# Side-chain preferences of a nanobody against a Deinococcus DUF2188 protein

Target sequence: MDGRHPGHAGQGAAAGMFTITDHRSGRTHTAPDLASARAAIQGAQEATVCDEDGVIRATTRNGIYTPCNEHGFPEKASHAA

Starting nanobody sequence: QVQLQESGGGLVQAGGSLRLSCAASGRTFSIRAVGWFRKAPGKEREFVAAIRLSSGKTYYADSVKGRFAFSRDNAKNTVYLQMNSLKPEDTAVYYCVALEAVPSPYGTREYTFYWGQGTQVTVSS

Predicted starting complex, target first:
Amino acid sequence: MDGRHPGHAGQGAAAGMFTITDHRSGRTHTAPDLASARAAIQGAQEATVCDEDGVIRATTRNGIYTPCNEHGFPEKASHAA
Amino acid sequence: QVQLQESGGGLVQAGGSLRLSCAASGRTFSIRAVGWFRKAPGKEREFVAAIRLSSGKTYYADSVKGRFAFSRDNAKNTVYLQMNSLKPEDTAVYYCVALEAVPSPYGTREYTFYWGQGTQVTVSS
């Protein structure tokens, strides 16, 4: 039986493994690149993307998506206007 | 549940030093990291520095590396940013931000950012 390998998306890229955690269910899974991991949480109410070093690269809280820089802080500072 | 208060900003001559403070109150034991951002007139907000509290590991923007350094006083729930060799281009409102890890009902760790109100740093020529 020839099974396909859907995980080949990360082949040859500067890919790491990103952990996606859904805090509404407690479920975790992985993605091979940052863009895929970030996309996976943009519809979530409570979720986190971490890289292999445990650095937070995105969060969703109350449905609000926040991408995070390589140091685990928001890519832009948000303030109530 | 976490409130942040920046202090230590002010007016200083080029080449001088200032120490910024970020004092946390509320449920501070769950704070995992503290960072600093700055906003200068006519520029986008930019990352300045961060510290991971459990490991003490620090990160600095290239523009401040070697001039800025973290320290902390755990008894006061305060993180300090020592700013040396200040330049006019360091003039900005500096904001601290804290990363809190909060337990979810499902046994995972949710992450929340808390922002301070900002402190003005002005470096004269």

The target was a DUF2188 domain-containing protein from Deinococcus, possibly represented by a single domain. At one part of the site, a target loop bearing His71, Phe73 and Pro74 met the nanobody's framework and all three complementarity-determining regions (CDRs). At another, CDR3 lay against target Thr21, His23 to Gly26, Thr48, Ile56 and Arg61. Residues are numbered sequentially along each chain, without an antibody numbering scheme.

All structures and outcomes described here were computed, and none was tested experimentally. Each design was made from, and compared with, the best so far, termed the parent.

## 1. Asparagine in place of Thr108

The variant with asparagine in place of Thr108 in CDR3 was predicted to bind less strongly. Threonine had rested against target Thr21 and Gly26 while hydrogen bonding to His23, whereas the variant could not be placed reliably. Asparagine can also form hydrogen bonds, so threonine's compact, branched shape may have mattered.

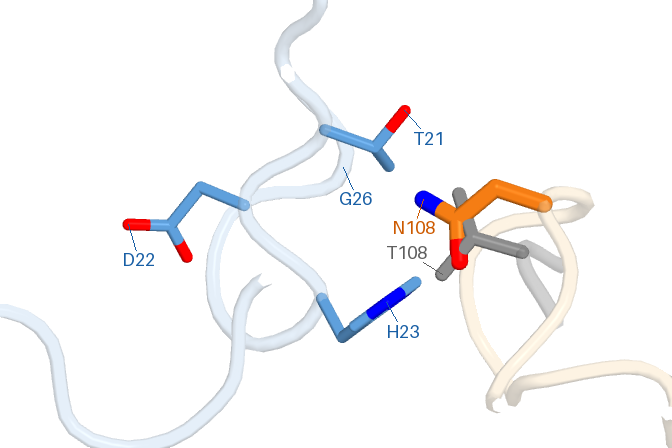
Asparagine (orange) in place of Thr108 (gray), with target Thr21, Asp22, His23 and Gly26 in blue. Here and below, any dashes link polar atoms that lie close in one sampled model; the text counts only contacts that most of the models share.

## 2. Tryptophan in place of Tyr106, alanine in place of Tyr111

Within CDR3, tryptophan in place of Tyr106 and alanine in place of Tyr111 sharply decreased the predicted affinity. Tyr106 had lain along target Arg24 to Gly26, and Tyr111 against Thr48 and Ile56. No dependable binding geometry emerged. Either added bulk at 106 or lost packing at 111 could have been responsible.

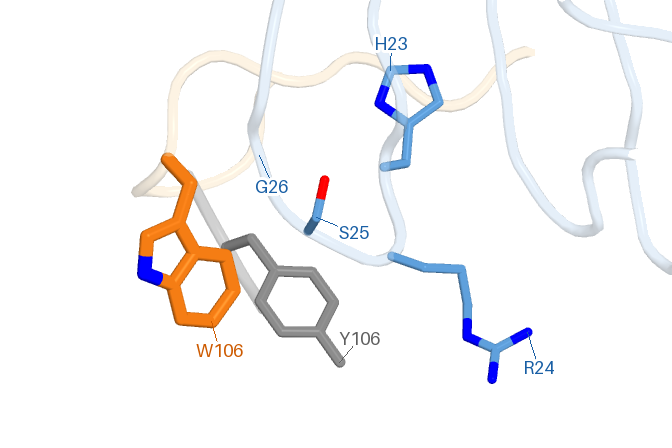
Tryptophan in place of Tyr106, superimposed on the parent's pose beside target His23 to Gly26.

## 3. Asparagine in place of Ala33

Introduced into CDR1, asparagine in place of Ala33 produced a loss in modelled binding. The alanine methyl group had touched target Phe73, and the variant's position was uncertain. A larger, polar amide was probably a poor partner for that nonpolar ring.

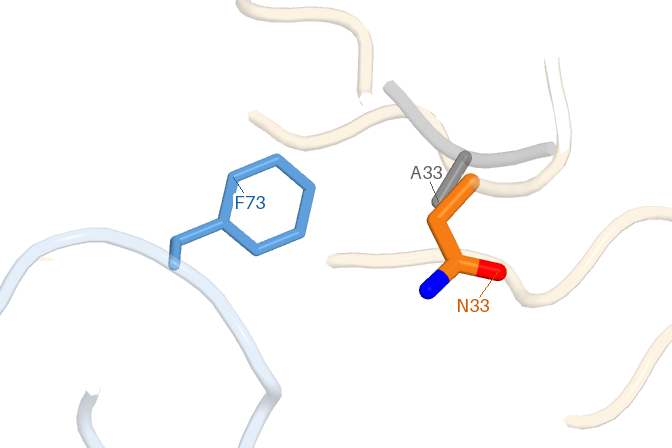
Asparagine in place of Ala33, with target Phe73.

## 4. Phenylalanine in place of Thr112

Judged against the parent, phenylalanine in place of Thr112 conferred diminished predicted binding. This CDR3 threonine had hydrogen bonded to target Arg61. The variant had no well-defined pose, perhaps because a bulky ring could not substitute for a small, hydroxyl-bearing side chain.

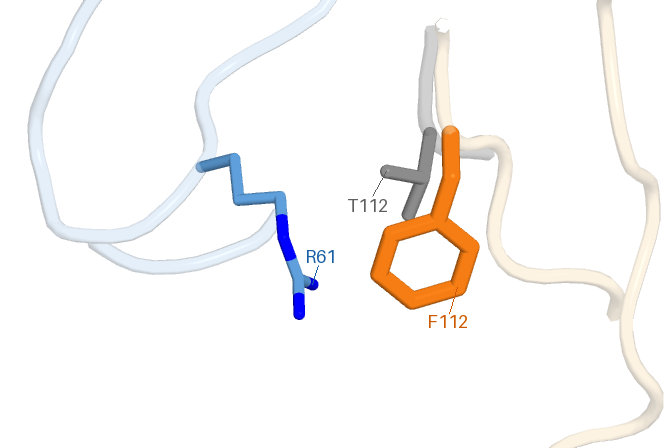
Phenylalanine in place of Thr112, with target Arg61.

## 5. Leucine in place of Ala50, lysine in place of Tyr106

The variant with leucine in place of Ala50 and lysine in place of Tyr106 was predicted to bind more strongly and became the parent. In CDR2, alanine had reached only target Phe73, whereas leucine also met His71. Lysine preserved the tyrosine's contacts with target Arg24 to Gly26. Elsewhere, binder Leu99 gained packing against Phe73, and binder Thr112 against Arg61. Fuller enclosure of the Phe73 loop was a plausible explanation, although neither mutation was examined alone.

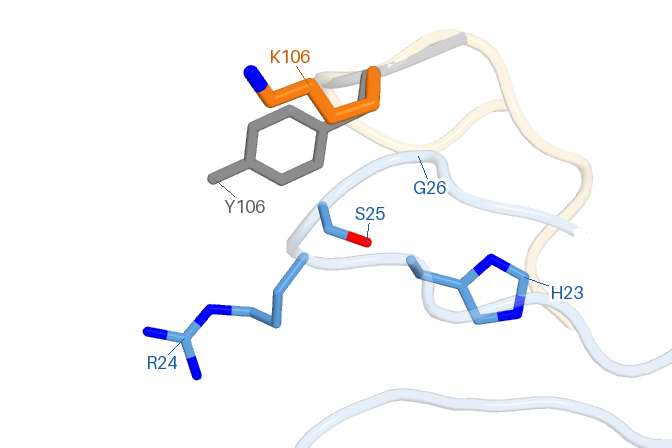
Lysine in place of Tyr106, with target His23 to Gly26.

## 6. Glycine in place of Ala33

Within CDR1, glycine in place of Ala33 decreased the computed affinity. Removing the methyl group nearly abolished this position's contact with target Phe73, and a regained backbone hydrogen bond between binder Arg109 and target His23 did not compensate. Together with the asparagine result, this suggested a need for a small nonpolar side chain.

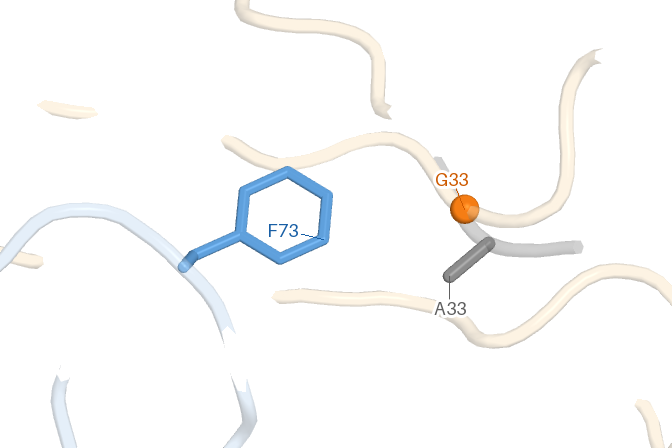
Glycine in place of Ala33, with target Phe73.

## 7. Leucine in place of Ser104, serine in place of Phe113

Introduced into CDR3, leucine in place of Ser104 and serine in place of Phe113 produced a large loss in predicted binding. Ser104 had only grazed target His23, while Phe113 had packed against Cys68, Phe73 and Pro74. The variant could not be positioned with confidence. Loss of the ring seemed the likelier cause, but the pairing left this unresolved.

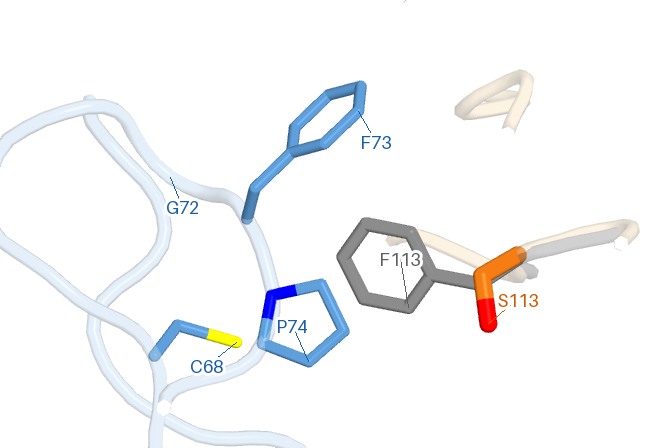
Serine in place of Phe113, superimposed on the parent's pose beside target Cys68, Gly72, Phe73 and Pro74.

## 8. Threonine in place of Arg52

Relative to the parent, threonine in place of Arg52 conferred greatly diminished binding in the model. This CDR2 arginine had hydrogen bonded to the backbone of target His71, and no reliable complex was obtained without it. Threonine was probably too short to span that distance.

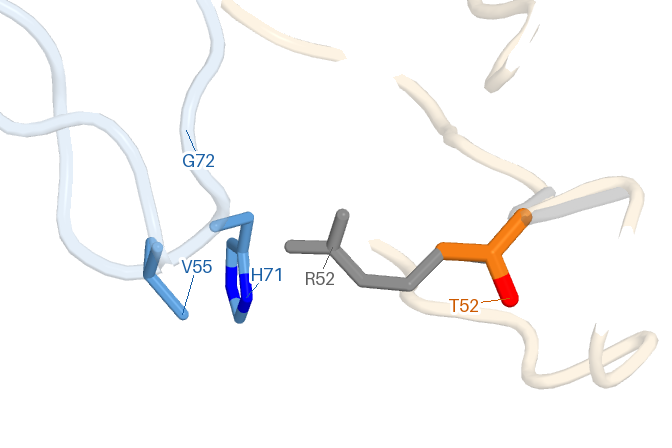
Threonine in place of Arg52, superimposed on the parent's pose beside target Val55, His71 and Gly72.

## 9. Leucine in place of Phe113

The variant with leucine in place of Phe113 was expected to bind far less strongly. The parent's packing against target Cys68, Phe73 and Pro74 gave way to an uncertain arrangement. This single mutation implied that hydrophobicity was insufficient, and that the loop favored the flat face of a phenyl ring.

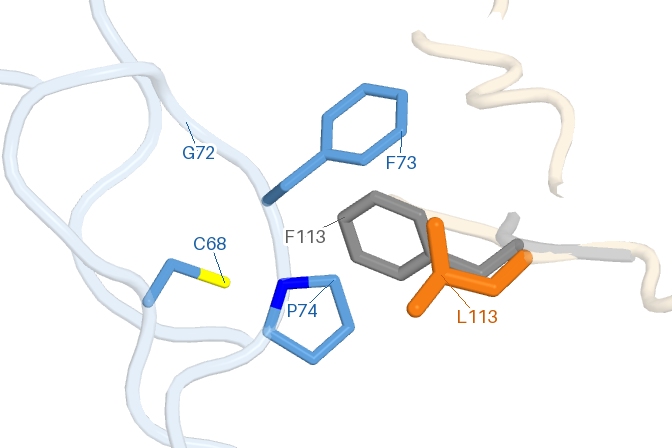
Leucine in place of Phe113, superimposed on the parent's pose beside target Cys68, Gly72, Phe73 and Pro74.

## 10. Glutamate in place of Arg109

Within CDR3, glutamate in place of Arg109 increased the predicted affinity and was carried forward. Arginine had made only glancing contact with target His23 and Thr48. Glutamate instead lay against target Pro6, and binder Phe113 gained contact with target Thr66. No new salt bridge appeared, so the contacts did not clearly explain why charge reversal helped.

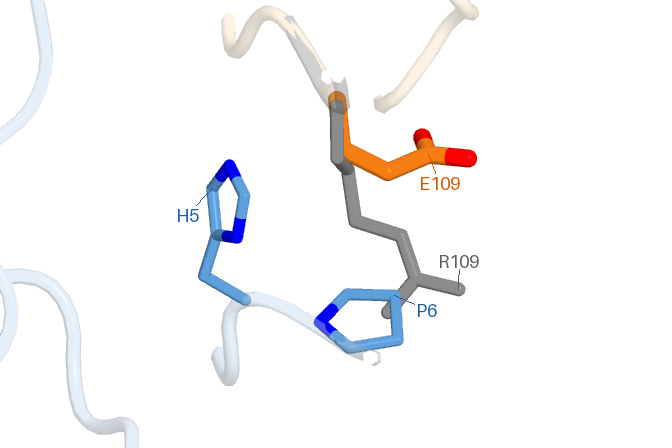
Glutamate in place of Arg109, with target His5 and Pro6.

## 11. Glycine in place of Ala33, alongside Glu109

Introduced into the new parent, glycine in place of Ala33 again produced a loss in computed binding. Contact with target Phe73 became marginal, and binder Phe113 lost its contact with target Thr66. The recurrence in a second background strengthened the case for the alanine methyl group.

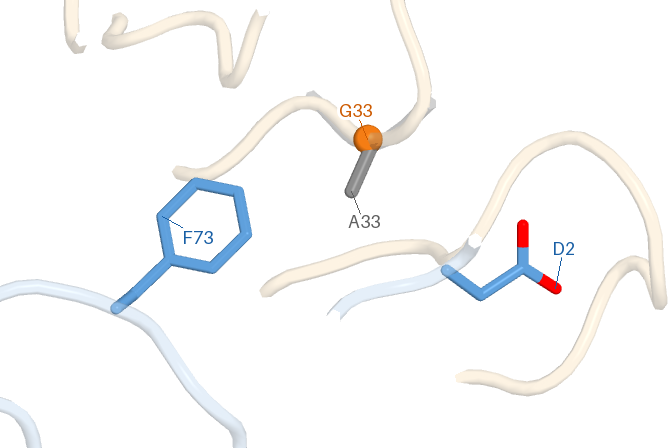
Glycine in place of Ala33, with target Asp2 and Phe73.

## 12. Phenylalanine in place of Gly35

Compared with the parent, phenylalanine in place of Gly35 conferred much weaker predicted binding. This CDR1 glycine had just brushed target Phe73, and the variant lacked a trustworthy pose. The added ring may have occupied space needed by the target's own phenylalanine.

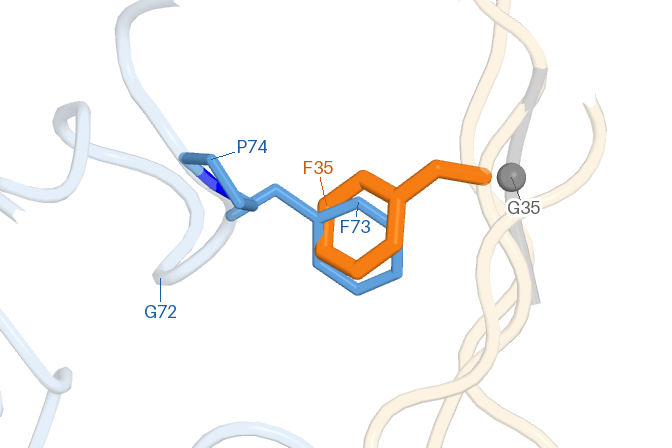
Phenylalanine in place of Gly35, superimposed on the parent's pose beside target Gly72, Phe73 and Pro74.

## 13. Asparagine in place of Arg52

The variant with asparagine in place of Arg52 was predicted to bind less strongly. In this parent, arginine touched target Asp2 and hydrogen bonded to the His71 backbone, whereas asparagine held no consistent contact. As with threonine, polarity apparently could not replace arginine's reach or charge.

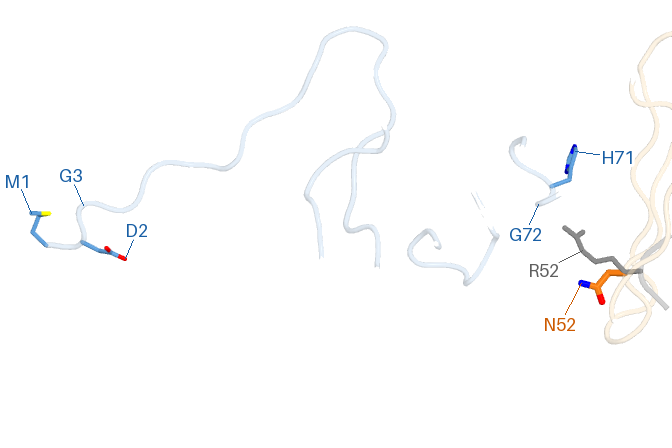
Asparagine in place of Arg52, with target Met1 to Gly3, His71 and Gly72.

## 14. Phenylalanine in place of Val34

Within CDR1, phenylalanine in place of Val34 left the modelled affinity essentially unaltered and was not retained. Both residues scarcely met target Phe73, while binder Phe113 exchanged contact with target Thr66 for Gly72. This position usually faces the nanobody core, which may explain its small influence on the interface.

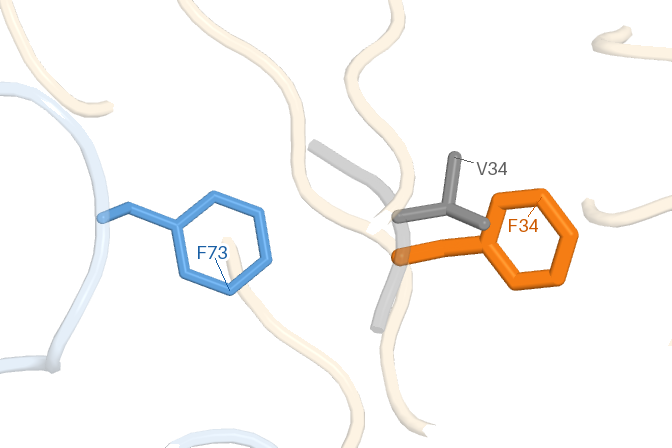
Phenylalanine in place of Val34, with target Phe73.

## 15. Lysine in place of Ser54, tryptophan in place of Phe113

Introduced together, lysine in place of Ser54 and tryptophan in place of Phe113 produced a large loss in predicted binding. Ser54 in CDR2 had hydrogen bonded to target Asp2, and Phe113 had fitted against target Thr66, Cys68, Phe73 and Pro74. The variant's placement was unreliable. Lysine may have disrupted the hydrogen bonding, or tryptophan may have been too large, and the two effects could not be separated.

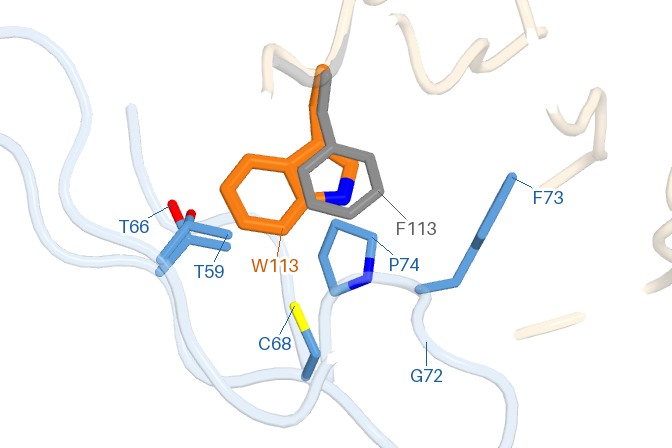
Tryptophan in place of Phe113, superimposed on the parent's pose beside target Thr59, Thr66, Cys68 and Gly72 to Pro74.

## 16. Leucine in place of Glu110

Judged against the parent, leucine in place of Glu110 conferred improved predicted binding and was kept. This CDR3 glutamate had touched target His23 and formed a salt bridge with Arg61, but also sat near the negatively charged Glu46. Leucine packed against both His23 and Arg61. Binder Tyr111 gained a backbone hydrogen bond to Arg61, while Phe113 lost contact with target Thr66. Relief of repulsion, together with the new contacts, probably outweighed the lost salt bridge.

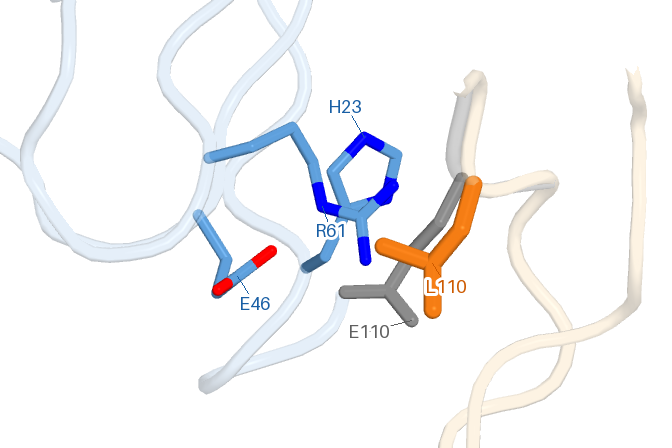
Leucine in place of Glu110, with target His23, Glu46 and Arg61.

## The final design and the target's preferences

Design 16 was the best overall, carrying Leu50, Lys106, Glu109 and Leu110. It was predicted to bind far better than the starting nanobody, although its interface was modelled with only moderate confidence.

Final sequence: QVQLQESGGGLVQAGGSLRLSCAASGRTFSIRAVGWFRKAPGKEREFVALIRLSSGKTYYADSVKGRFAFSRDNAKNTVYLQMNSLKPEDTAVYYCVALEAVPSPKGTELYTFYWGQGTQVTVSS

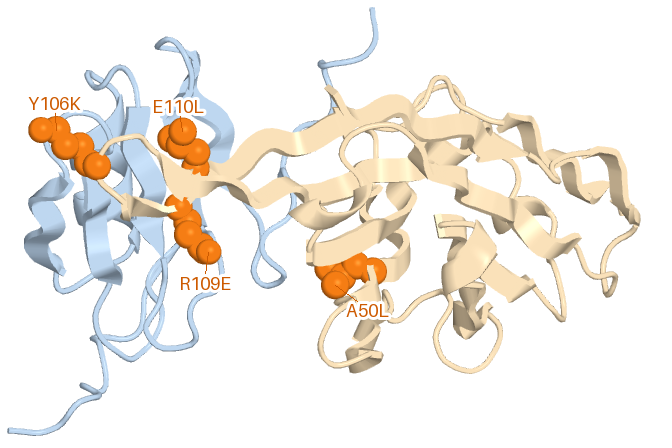
The final complex, with the target in pale blue, the binder in pale orange and side chains that differ from the start as orange spheres.

The predictions favored a closely fitted nonpolar surface around target His71, Phe73 and Pro74. Phenylalanine was preferred at binder position 113, alanine at 33 and glycine at 35, with the long Arg52 reaching the His71 backbone. Leu50 extended this surface, although its benefit was seen only together with Lys106. Binder Phe37, Phe47, Tyr59, Val97, Leu99 and Trp115 also lined the loop but were never varied.

Along CDR3, the predictions favored threonines at 108 and 112, hydrogen bonded to target His23 and Arg61 respectively, and leucine over an acidic residue at 110, near target Glu46. Glutamate was preferred to arginine at 109, although in the final complex it made a backbone hydrogen bond to His23 and no longer packed against Pro6. Binder Tyr111 covered target Thr48 and Ile56, but its contribution was not isolated. The changes to avoid, on these predictions, were shortening Arg52, replacing Phe113 or either threonine, adding bulk at 35, and removing or enlarging the methyl group at 33.